The target is NAD kinase (nadK) from Syntrophomonas wolfei subsp. wolfei: MKIILVNNRFKENTEKKAQEIAGQLSALNVEVIIDNGLDEPYAGTVDFIMVLGGDGTMLRAARRYGQRAIPVLGVNMGTVGFLSNIEINELAEYLPLILREEYSLEARMMLEVAVFQQQSLLTRVFCLNELLLRSNSPRMLSFALEISGQKLEPYRGDGLIVSTTTGSTAYSLSAGGPIADPQLDAFIVTPVASHIINKRPLVVSPEREISLHLLEEREAIIGIDGQIKMDFGAENRVLIKRAPHPLLMVNLKAKPFFTSIDRSLQRQ

The starting antibody Fv, numbered sequentially along each chain: VH: QVQLVQSGAEVKKPGSSVKVSCKASGGTFSSYAIHWVRQAPGQGLEWMGVIIPILGTADYNQRFKGRVTITADESTSTAYMELSSLRSEDTAVYYCARGHTYKTSTGYFDYWGQGTLVTVSS VL: DIVMTQTPLSLSVTPGQPASISCRSSQSLLHSSGFNYLHWYLQKPGQSPQLLIYLGSNRASGVPDRFSGSGSGTDFTLKISRVEAEDVGVYYCMQALQTPLTFGQGTKLEIK

Backbone model:
Amino acid sequence: MKIILVNNRFKENTEKKAQEIAGQLSALNVEVIIDNGLDEPYAGTVDFIMVLGGDGTMLRAARRYGQRAIPVLGVNMGTVGFLSNIEINELAEYLPLILREEYSLEARMMLEVAVFQQQSLLTRVFCLNELLLRSNSPRMLSFALEISGQKLEPYRGDGLIVSTTTGSTAYSLSAGGPIADPQLDAFIVTPVASHIINKRPLVVSPEREISLHLLEEREAIIGIDGQIKMDFGAENRVLIKRAPHPLLMVNLKAKPFFTSIDRSLQRQ
Amino acid sequence: QVQLVQSGAEVKKPGSSVKVSCKASGGTFSSYAIHWVRQAPGQGLEWMGVIIPILGTADYNQRFKGRVTITADESTSTAYMELSSLRSEDTAVYYCARGHTYKTSTGYFDYWGQGTLVTVSS
Amino acid sequence: DIVMTQTPLSLSVTPGQPASISCRSSQSLLHSSGFNYLHWYLQKPGQSPQLLIYLGSNRASGVPDRFSGSGSGTDFTLKISRVEAEDVGVYYCMQALQTPLTFGQGTKLEIK
Repeated sequence: MKIILVNNRFKENTEKKAQEIAGQLSALNVEVIIDNGLDEPYAGTVDFIMVLGGDGTMLRAARRYGQRAIPVLGVNMGTVGFLSNIEINELAEYLPLILREEYSLEARMMLEVAVFQQQSLLTRVFCLNELLLRSNSPRMLSFALEISGQKLEPYRGDGLIVSTTTGSTAYSLSAGGPIADPQLDAFIVTPVASHIINKRPLVVSPEREISLHLLEEREAIIGIDGQIKMDFGAENRVLIKRAPHPLLMVNLKAKPFFTSIDRSLQRQ
Repeated sequence: QVQLVQSGAEVKKPGSSVKVSCKASGGTFSSYAIHWVRQAPGQGLEWMGVIIPILGTADYNQRFKGRVTITADESTSTAYMELSSLRSEDTAVYYCARGHTYKTSTGYFDYWGQGTLVTVSS
Repeated sequence: DIVMTQTPLSLSVTPGQPASISCRSSQSLLHSSGFNYLHWYLQKPGQSPQLLIYLGSNRASGVPDRFSGSGSGTDFTLKISRVEAEDVGVYYCMQALQTPLTFGQGTKLEIK
């Protein structure tokens, strides 16, 4: 059995704990690959991914491995978020179940984001929470939103969020978007500081294609999961679709989403 | 509690097709492999194939070579097995069974449907 | 395809006595993970099969401790320490190492 152990290099507690867990797994004849974010994602065949940390570490794991149909377990190291399933002190209890594959999976929709310069593909990335388009200057953006070729009235404001249902509790929520059941597949399109009074958040079928481009020359940024930034200008267009594969989240311990919402939001 | 409830018995003529349903309740549907196993009268168990609803992938026993199609509808938590070009030797009880994992292999079947008798006679 | 061979094909046992069923595979079922992908099922008269033993030796939920599985590689054994009337039925081993998944021929257990 081969496992990737994902941690955050910048938190000493997680690096030390990752080495301890790797030692325990090696004693059980489990091959362990440590991904602390410094190297390229491991390209070889892997049976399981264990994420040691909070939601941010899970977001990185999802972007790196989410399209590979590998089970991903979130292990909380202190601050409870929306994406951890078990606590670090419970790992020994659940380890036999992991090794026997006695767990369920929950699918979480991901975004496929393609950025073009004119008509040439510049980059393609995947994300779990959201794409953010925002101004990189004091000036507002004027931009076009198209949904499956249907042009909406132009947007004017600080930007726009295109979120998954999993991302509905992240930046989209702060910008006025709804909380969505993460078991649903949908886009949530939330304006950021819209100058247009009637631009409301939209909930959109996952079968749609979403396109964004600027209507005026402005300095803008595309943000991915709050962790990756890319410059975005009048020569660019971004196309957003449902990713080909969902993130496969491991469920060892029941975590009812609705009964835990207030507690999870308070802890962020 | 997980339950698998199958559609009722069917009588078919040779050369026709049959589609058997398997509705899951009391648990998560999409994250588990759904297998189909048949048992001819007085005979043992024969694996027909599998679908993984969360991935949308299926795999088949080549013995049935293009005659079997397995699908799933996540909105209704129902898997389907269709067997075409029926022959008299296809007379059997057809079971659906839930694998404990999302994989096509390495799983054990922790829950079974009640079975569906398909009789092929002229 | 992996061929699974069960012996005996029929077994008649006095209540309270032990029973033993052998299952042999045409190739090793020991995976590089360290697990043997061999499972045991019981089909009671008129019923669907039910899981007894998974991964060679683990009892499924609700299975009495008089049932035990052992073995590794190509040779596996199901034992019943004291046969009871409700144990009547056909016992199947199944390999799950690779597709197509394959079953043994079955072992019919009867009470004398």

All structures and binding effects here are model predictions, so experiments might show something different.

## Candidate 1

Would a variant with heavy Thr106Ser and light Leu55Arg outcompete the starting antibody?

Yes, it is predicted to, and it becomes the parent sequence. The starting antibody has no reliable placement, whereas light Arg55 now rests against target Arg100 and hydrogen-bonds to its backbone. Heavy Ser106 grazes target Glu101. Either mutation could be responsible.

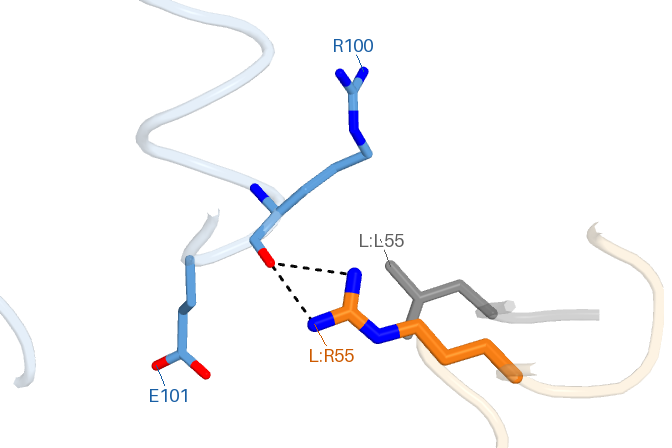
Light Leu55Arg, with the old side chain gray, the new one orange, and target Arg100 and Glu101 blue. In every panel, a dashed line is a polar contact in that particular model; the text counts only contacts that most of the models share.

## Candidate 2

Do heavy Tyr32Ser, heavy Leu55Val and light Ser33Ile strengthen the hold?

No, predicted binding stays roughly level, and the parent sequence stands. Its heavy Leu55 lies against target Ala69 and Leu248, but the candidate's placement is too uncertain to show whether the shorter valine reaches them.

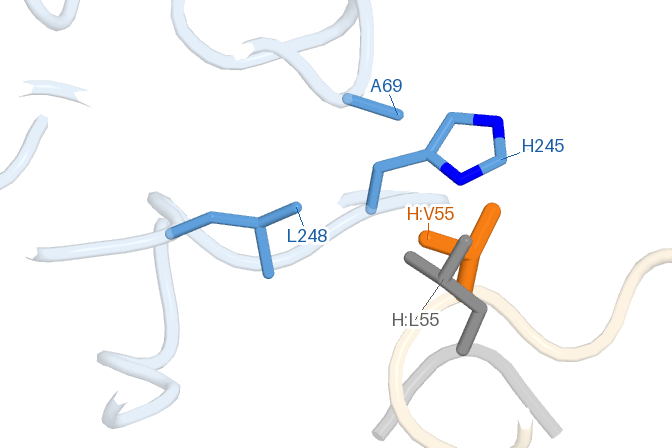
Heavy Leu55Val with target Ala69, His245 and Leu248.

## Candidate 3

Do heavy Tyr102Phe and light Arg55Leu leave the target more firmly bound?

No, less firmly in the model, so both are dropped. The parent sequence sets heavy Tyr102 against target Pro71 and Leu105, while this candidate has no dependable placement. Leucine's side chain cannot replace light Arg55's hydrogen bond, which may matter here.

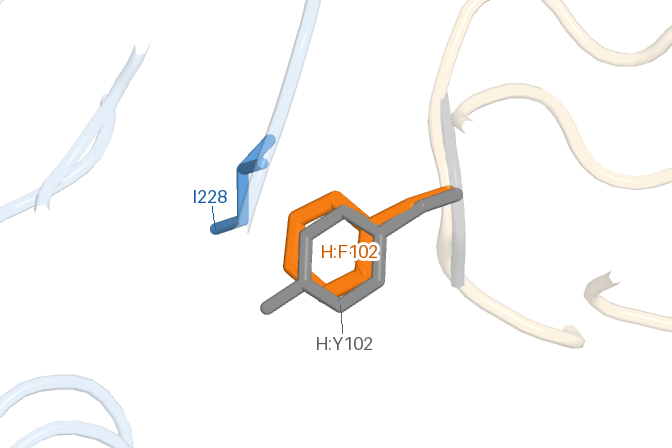
Heavy Tyr102Phe with target Ile228, the old binder overlaid on the new pose.

## Candidate 4

What is the verdict on heavy Thr28Tyr with light Arg55Leu?

Unfavourable: predicted binding falls, and neither is kept. Heavy Thr28 only brushes target Leu105 in the parent sequence, and the new contacts are uncertain. Losing light Arg55 is again a possible cause.

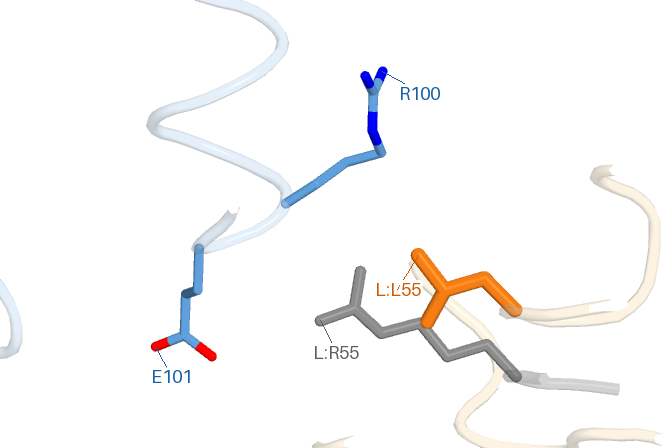
Light Arg55Leu with target Arg100 and Glu101.

## Candidate 5

Would light Arg55Leu with light Gln98Arg outcompete the parent sequence?

No, it is expected to lose and is set aside. Light Gln98 has no lasting target contact to give up. Every candidate lacking light Arg55 has so far been hard to place, suggesting that it helps anchor this parent sequence.

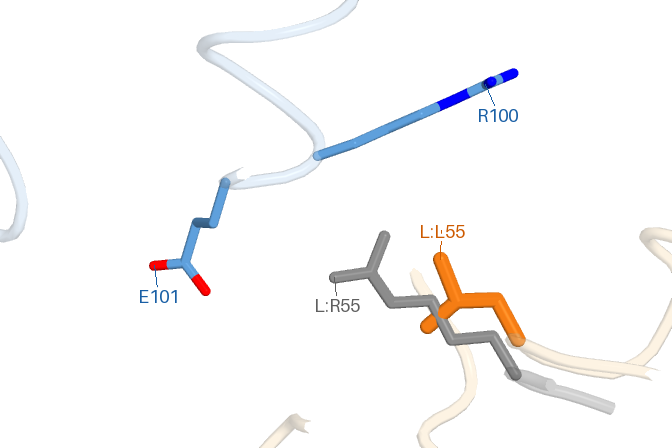
Light Arg55Leu beside target Arg100 and Glu101.

## Candidate 6

Does heavy Tyr102Phe with light His31Arg, Ser33Ile and Arg55Leu strengthen the hold?

Yes, predicted binding strengthens greatly, and all four carry forward. Heavy Phe102 meets target Tyr103 as well as Pro71 and Leu105. Light Ile33 skims the nonpolar target residues Met1, Leu28, Val30 and Leu99, while light Arg31 makes no stable contact.

Light Leu55 leans on target Arg100, whose backbone now hydrogen-bonds to heavy His100, perhaps making light Arg55 dispensable. Heavy Lys103 gains a salt bridge to target Asp47. No single mutation can take the credit.

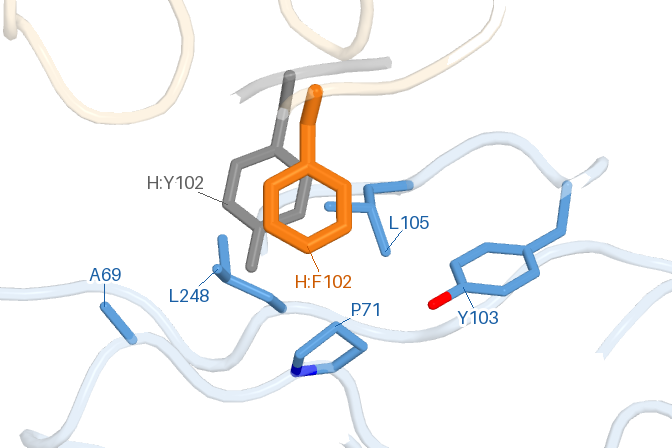
Heavy Tyr102Phe with target Pro71, Tyr103 and Leu105.

## Candidate 7

Is the target held more firmly with heavy Phe102Tyr, heavy Ser106His and light Arg31His?

No, about as firmly in the model, so the parent sequence stays. Either ring at heavy 102 meets the same residues, and histidine at heavy 106 preserves serine's hydrogen bond to target Glu101. Light His31 just reaches target Met1.

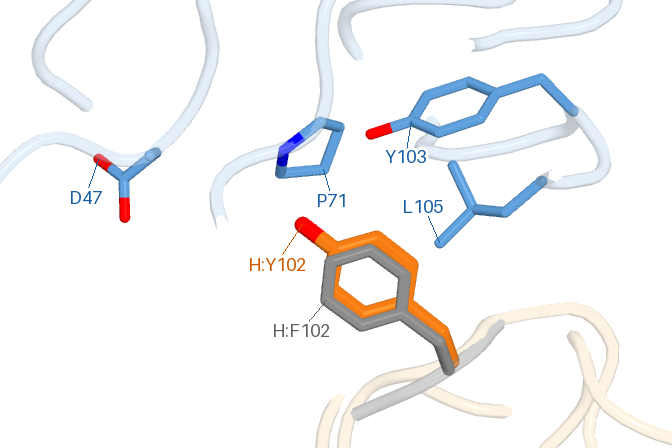
Heavy Phe102Tyr with target Pro71, Tyr103 and Leu105.

## Candidate 8

How do heavy Ser31Lys, Tyr32Thr and His100Tyr fare with light Leu55Tyr?

Very unfavourably: predicted binding drops sharply, and none is kept. The replaced residues all touch the target: heavy Ser31 and Tyr32 at Ser104, and heavy His100 and light Leu55 at Arg100. Without a reliable new placement, the cause cannot be narrowed down.

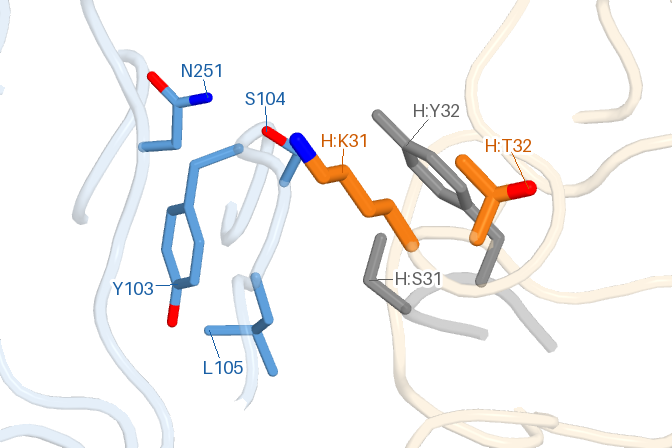
Heavy Ser31Lys and Tyr32Thr with target Tyr103, Ser104 and Leu105.

## Candidate 9

Would heavy Phe102Trp, Ser106His and Tyr108Trp with light Arg31His outcompete the parent sequence?

Yes, the model suggests so, and this becomes the parent sequence. Heavy Trp102 still covers target Pro71 and Leu105 and adds a hydrogen bond to target Tyr103. Heavy Trp108 lies against target Glu102, where tyrosine made a hydrogen bond.

Heavy His106 keeps the bond to target Glu101, and light His31 grazes target Met1. Both histidines appeared in the neutral candidate 7, so the broader tryptophan rings are plausible, though unproven, contributors.

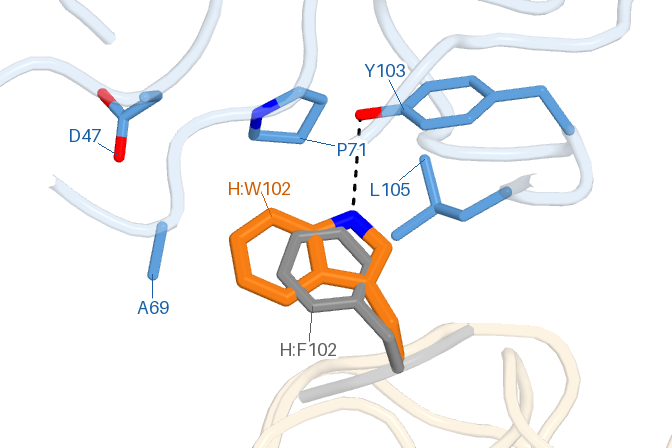
Heavy Phe102Trp with target Pro71, Tyr103 and Leu105.

## Candidate 10

Do heavy Gly99Ser and Trp108Tyr strengthen the hold?

No, computed binding hardly moves, and neither is adopted. Heavy 99 has no regular target contact either way. Heavy Tyr108 trades packing for a hydrogen bond to target Glu102, apparently an even exchange.

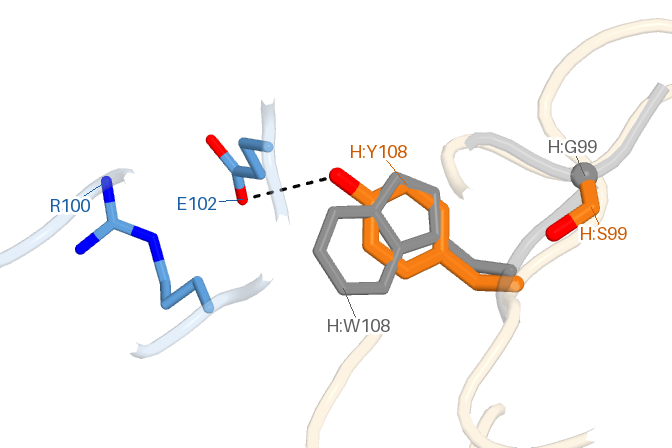
Heavy Trp108Tyr and Gly99Ser with target Arg100 and Glu102.

## Candidate 11

Do heavy Thr104Pro and Trp108Tyr leave the target more firmly bound?

No, the predicted grip is similar, so the parent sequence remains. Neither residue at heavy 104 engages the target consistently, and heavy Tyr108 again hydrogen-bonds to target Glu102.

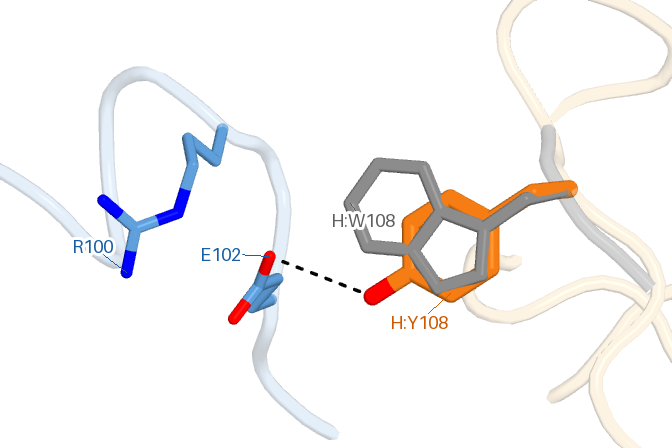
Heavy Trp108Tyr with target Arg100 and Glu102.

## Candidate 12

What is the verdict on heavy His35Ser with heavy Trp108Tyr?

Unfavourable: modelled binding declines, and both are discarded. Heavy 35 has no persistent target contact before or after, yet heavy Tyr108 now only brushes target Glu102. Heavy His35 may support the binding loop from within the antibody.

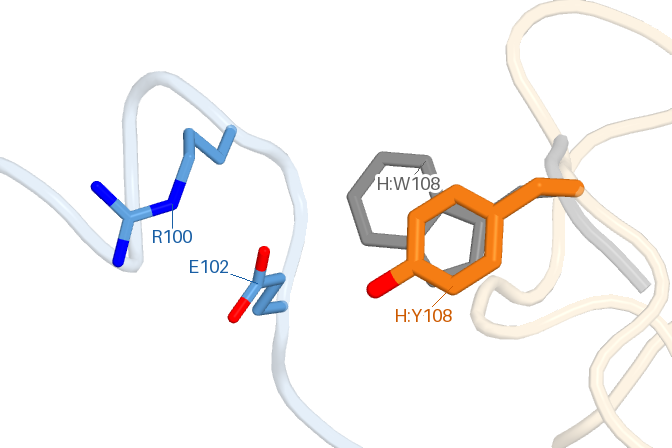
Heavy Trp108Tyr beside target Arg100 and Glu102.

## Candidate 13

Would heavy Val50Gly with light Ser32Asp and Leu55Phe outcompete the parent sequence?

No, it is predicted to lose and goes no further. Light 32 swaps a hydrogen bond from its own backbone to target Asn29 for one to the backbone of target Met1. Light Phe55 still meets target Arg100, but heavy Ser31 loses its packing against target Leu105. Heavy 50 has no steady contact either way, and the cause remains unclear.

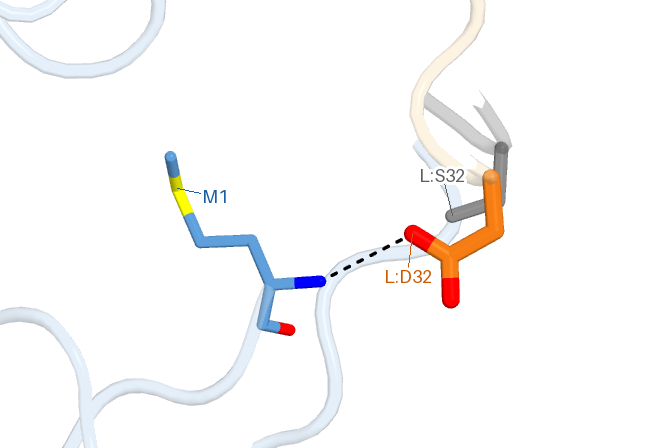
Light Ser32Asp with target Met1.

## Candidate 14

Do light Phe35Leu and Asn58Asp strengthen the hold?

Yes, predicted binding rises greatly, giving a new parent sequence. Light Asn58 has no stable target partner, but the similarly sized, negatively charged aspartate forms a salt bridge with target Arg100. Light Leu35 stays against that arginine while giving up target Leu99. Charge pairing is a likely explanation, although neither mutation is tested alone.

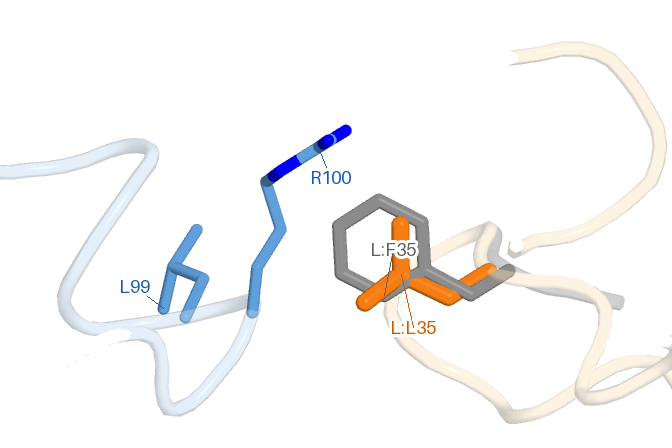
Light Phe35Leu with target Leu99 and Arg100.

## Candidate 15

Is the target held more firmly with heavy Trp108Tyr and light His31Arg?

No, about equally in the model, so neither is retained. Heavy Tyr108 hydrogen-bonds to target Glu102. Light Arg31 replaces packing against target Met1 with glancing contacts to target Met1, Asp47 and Glu101, forming no salt bridge despite its charge.

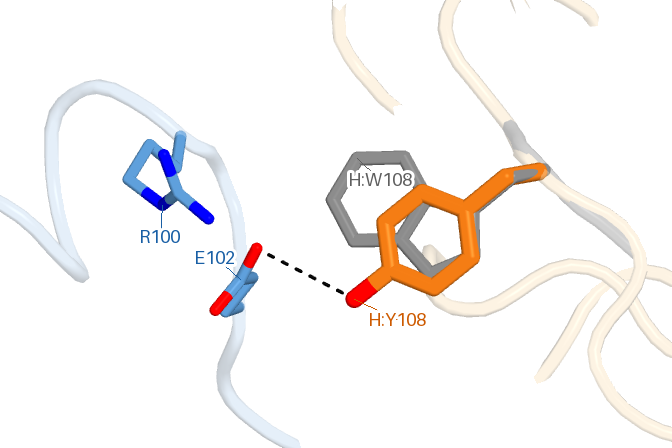
Heavy Trp108Tyr near target Arg100 and Glu102.

## Candidate 16

How do heavy Tyr32Phe and Trp108Tyr fare?

Neutrally: predicted binding is flat, and the parent sequence stands. Heavy Phe32 still rests on target Ser104, suggesting that the hydroxyl is dispensable, and heavy Tyr108 bonds to target Glu102. Some packing elsewhere, including at target Leu248 and Met1, disappears without evident cost.

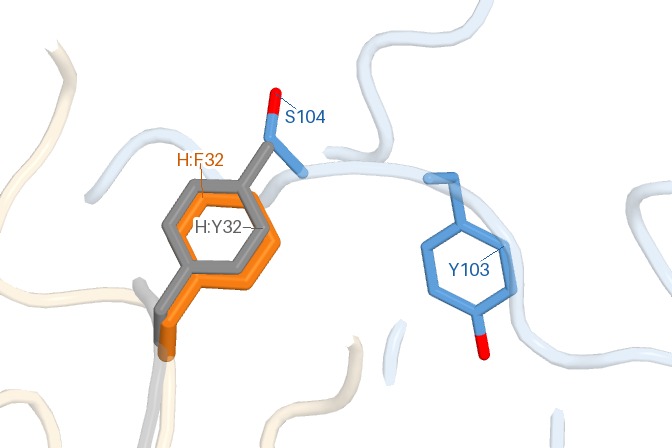
Heavy Tyr32Phe with target Tyr103 and Ser104.

## Candidate 17

Would heavy Trp108Tyr with light Leu35Tyr and Asp58Asn outcompete the parent sequence?

No, it is expected to lose heavily and is rejected. Light Tyr35 meets target Leu99 and Arg100, and heavy Tyr108 bonds to target Glu102, but light Asn58 loses the salt bridge. This nearly mirrors candidate 14 and again points to charge pairing, though a ring at light 35 could also hurt.

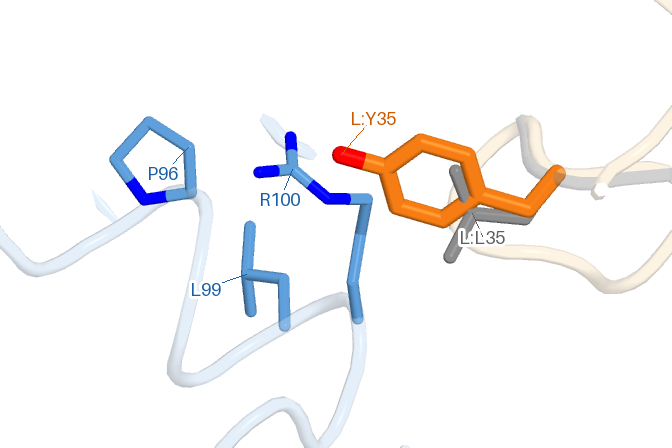
Light Leu35Tyr with target Pro96, Leu99 and Arg100.

## What the predictions favor

The best predicted binder is candidate 14: VH: QVQLVQSGAEVKKPGSSVKVSCKASGGTFSSYAIHWVRQAPGQGLEWMGVIIPILGTADYNQRFKGRVTITADESTSTAYMELSSLRSEDTAVYYCARGHTWKTSHGWFDYWGQGTLVTVSS VL: DIVMTQTPLSLSVTPGQPASISCRSSQSLLHSIGLNYLHWYLQKPGQSPQLLIYLGSDRASGVPDRFSGSGSGTDFTLKISRVEAEDVGVYYCMQALQTPLTFGQGTKLEIK

Relative to the start, it carries heavy Tyr102Trp, Thr106His and Tyr108Trp, and light Ser33Ile, Phe35Leu and Asn58Asp.

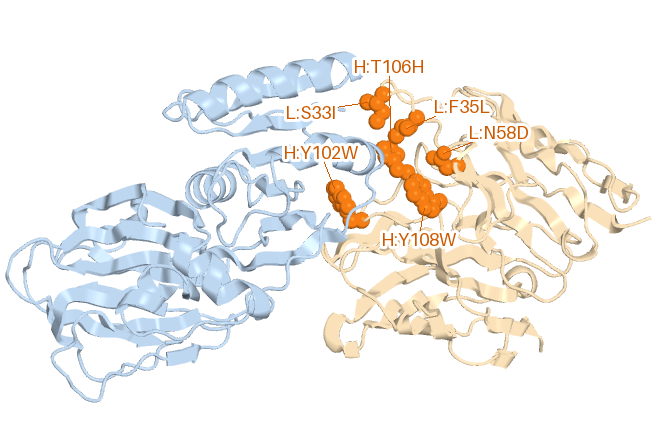
The final complex, with the target pale blue, the binder pale orange and side chains that differ from the start as orange spheres.

The predictions favor a binder that grips the target from Arg100 to Leu105. Around target Arg100, they favor an acid at light 58, leucines at light 35 and 55, and heavy His100 bonding to the backbone. Target Glu101 pairs with the positive heavy Lys103 and a hydrogen-bonding residue at heavy 106, while target Glu102 accepts tryptophan or tyrosine at heavy 108.

An aromatic ring at heavy 102, tryptophan in the best design, covers target Pro71 and Leu105. Heavy Ser31 and a ring at heavy 32 meet target Ser104. Nonpolar side chains extend the interface: heavy Ile54 and Leu55 at target Leu248, and light Ile33 at target Met1.

The predictions discourage removing the light 58 charge while placing a ring at light 35, or replacing the contacts at heavy 31, 32 and 100 and light 55 together. Shrinking heavy His35 or Val50 also calls for caution: neither steadily touches the target, yet each change appears in a candidate with weaker predicted binding.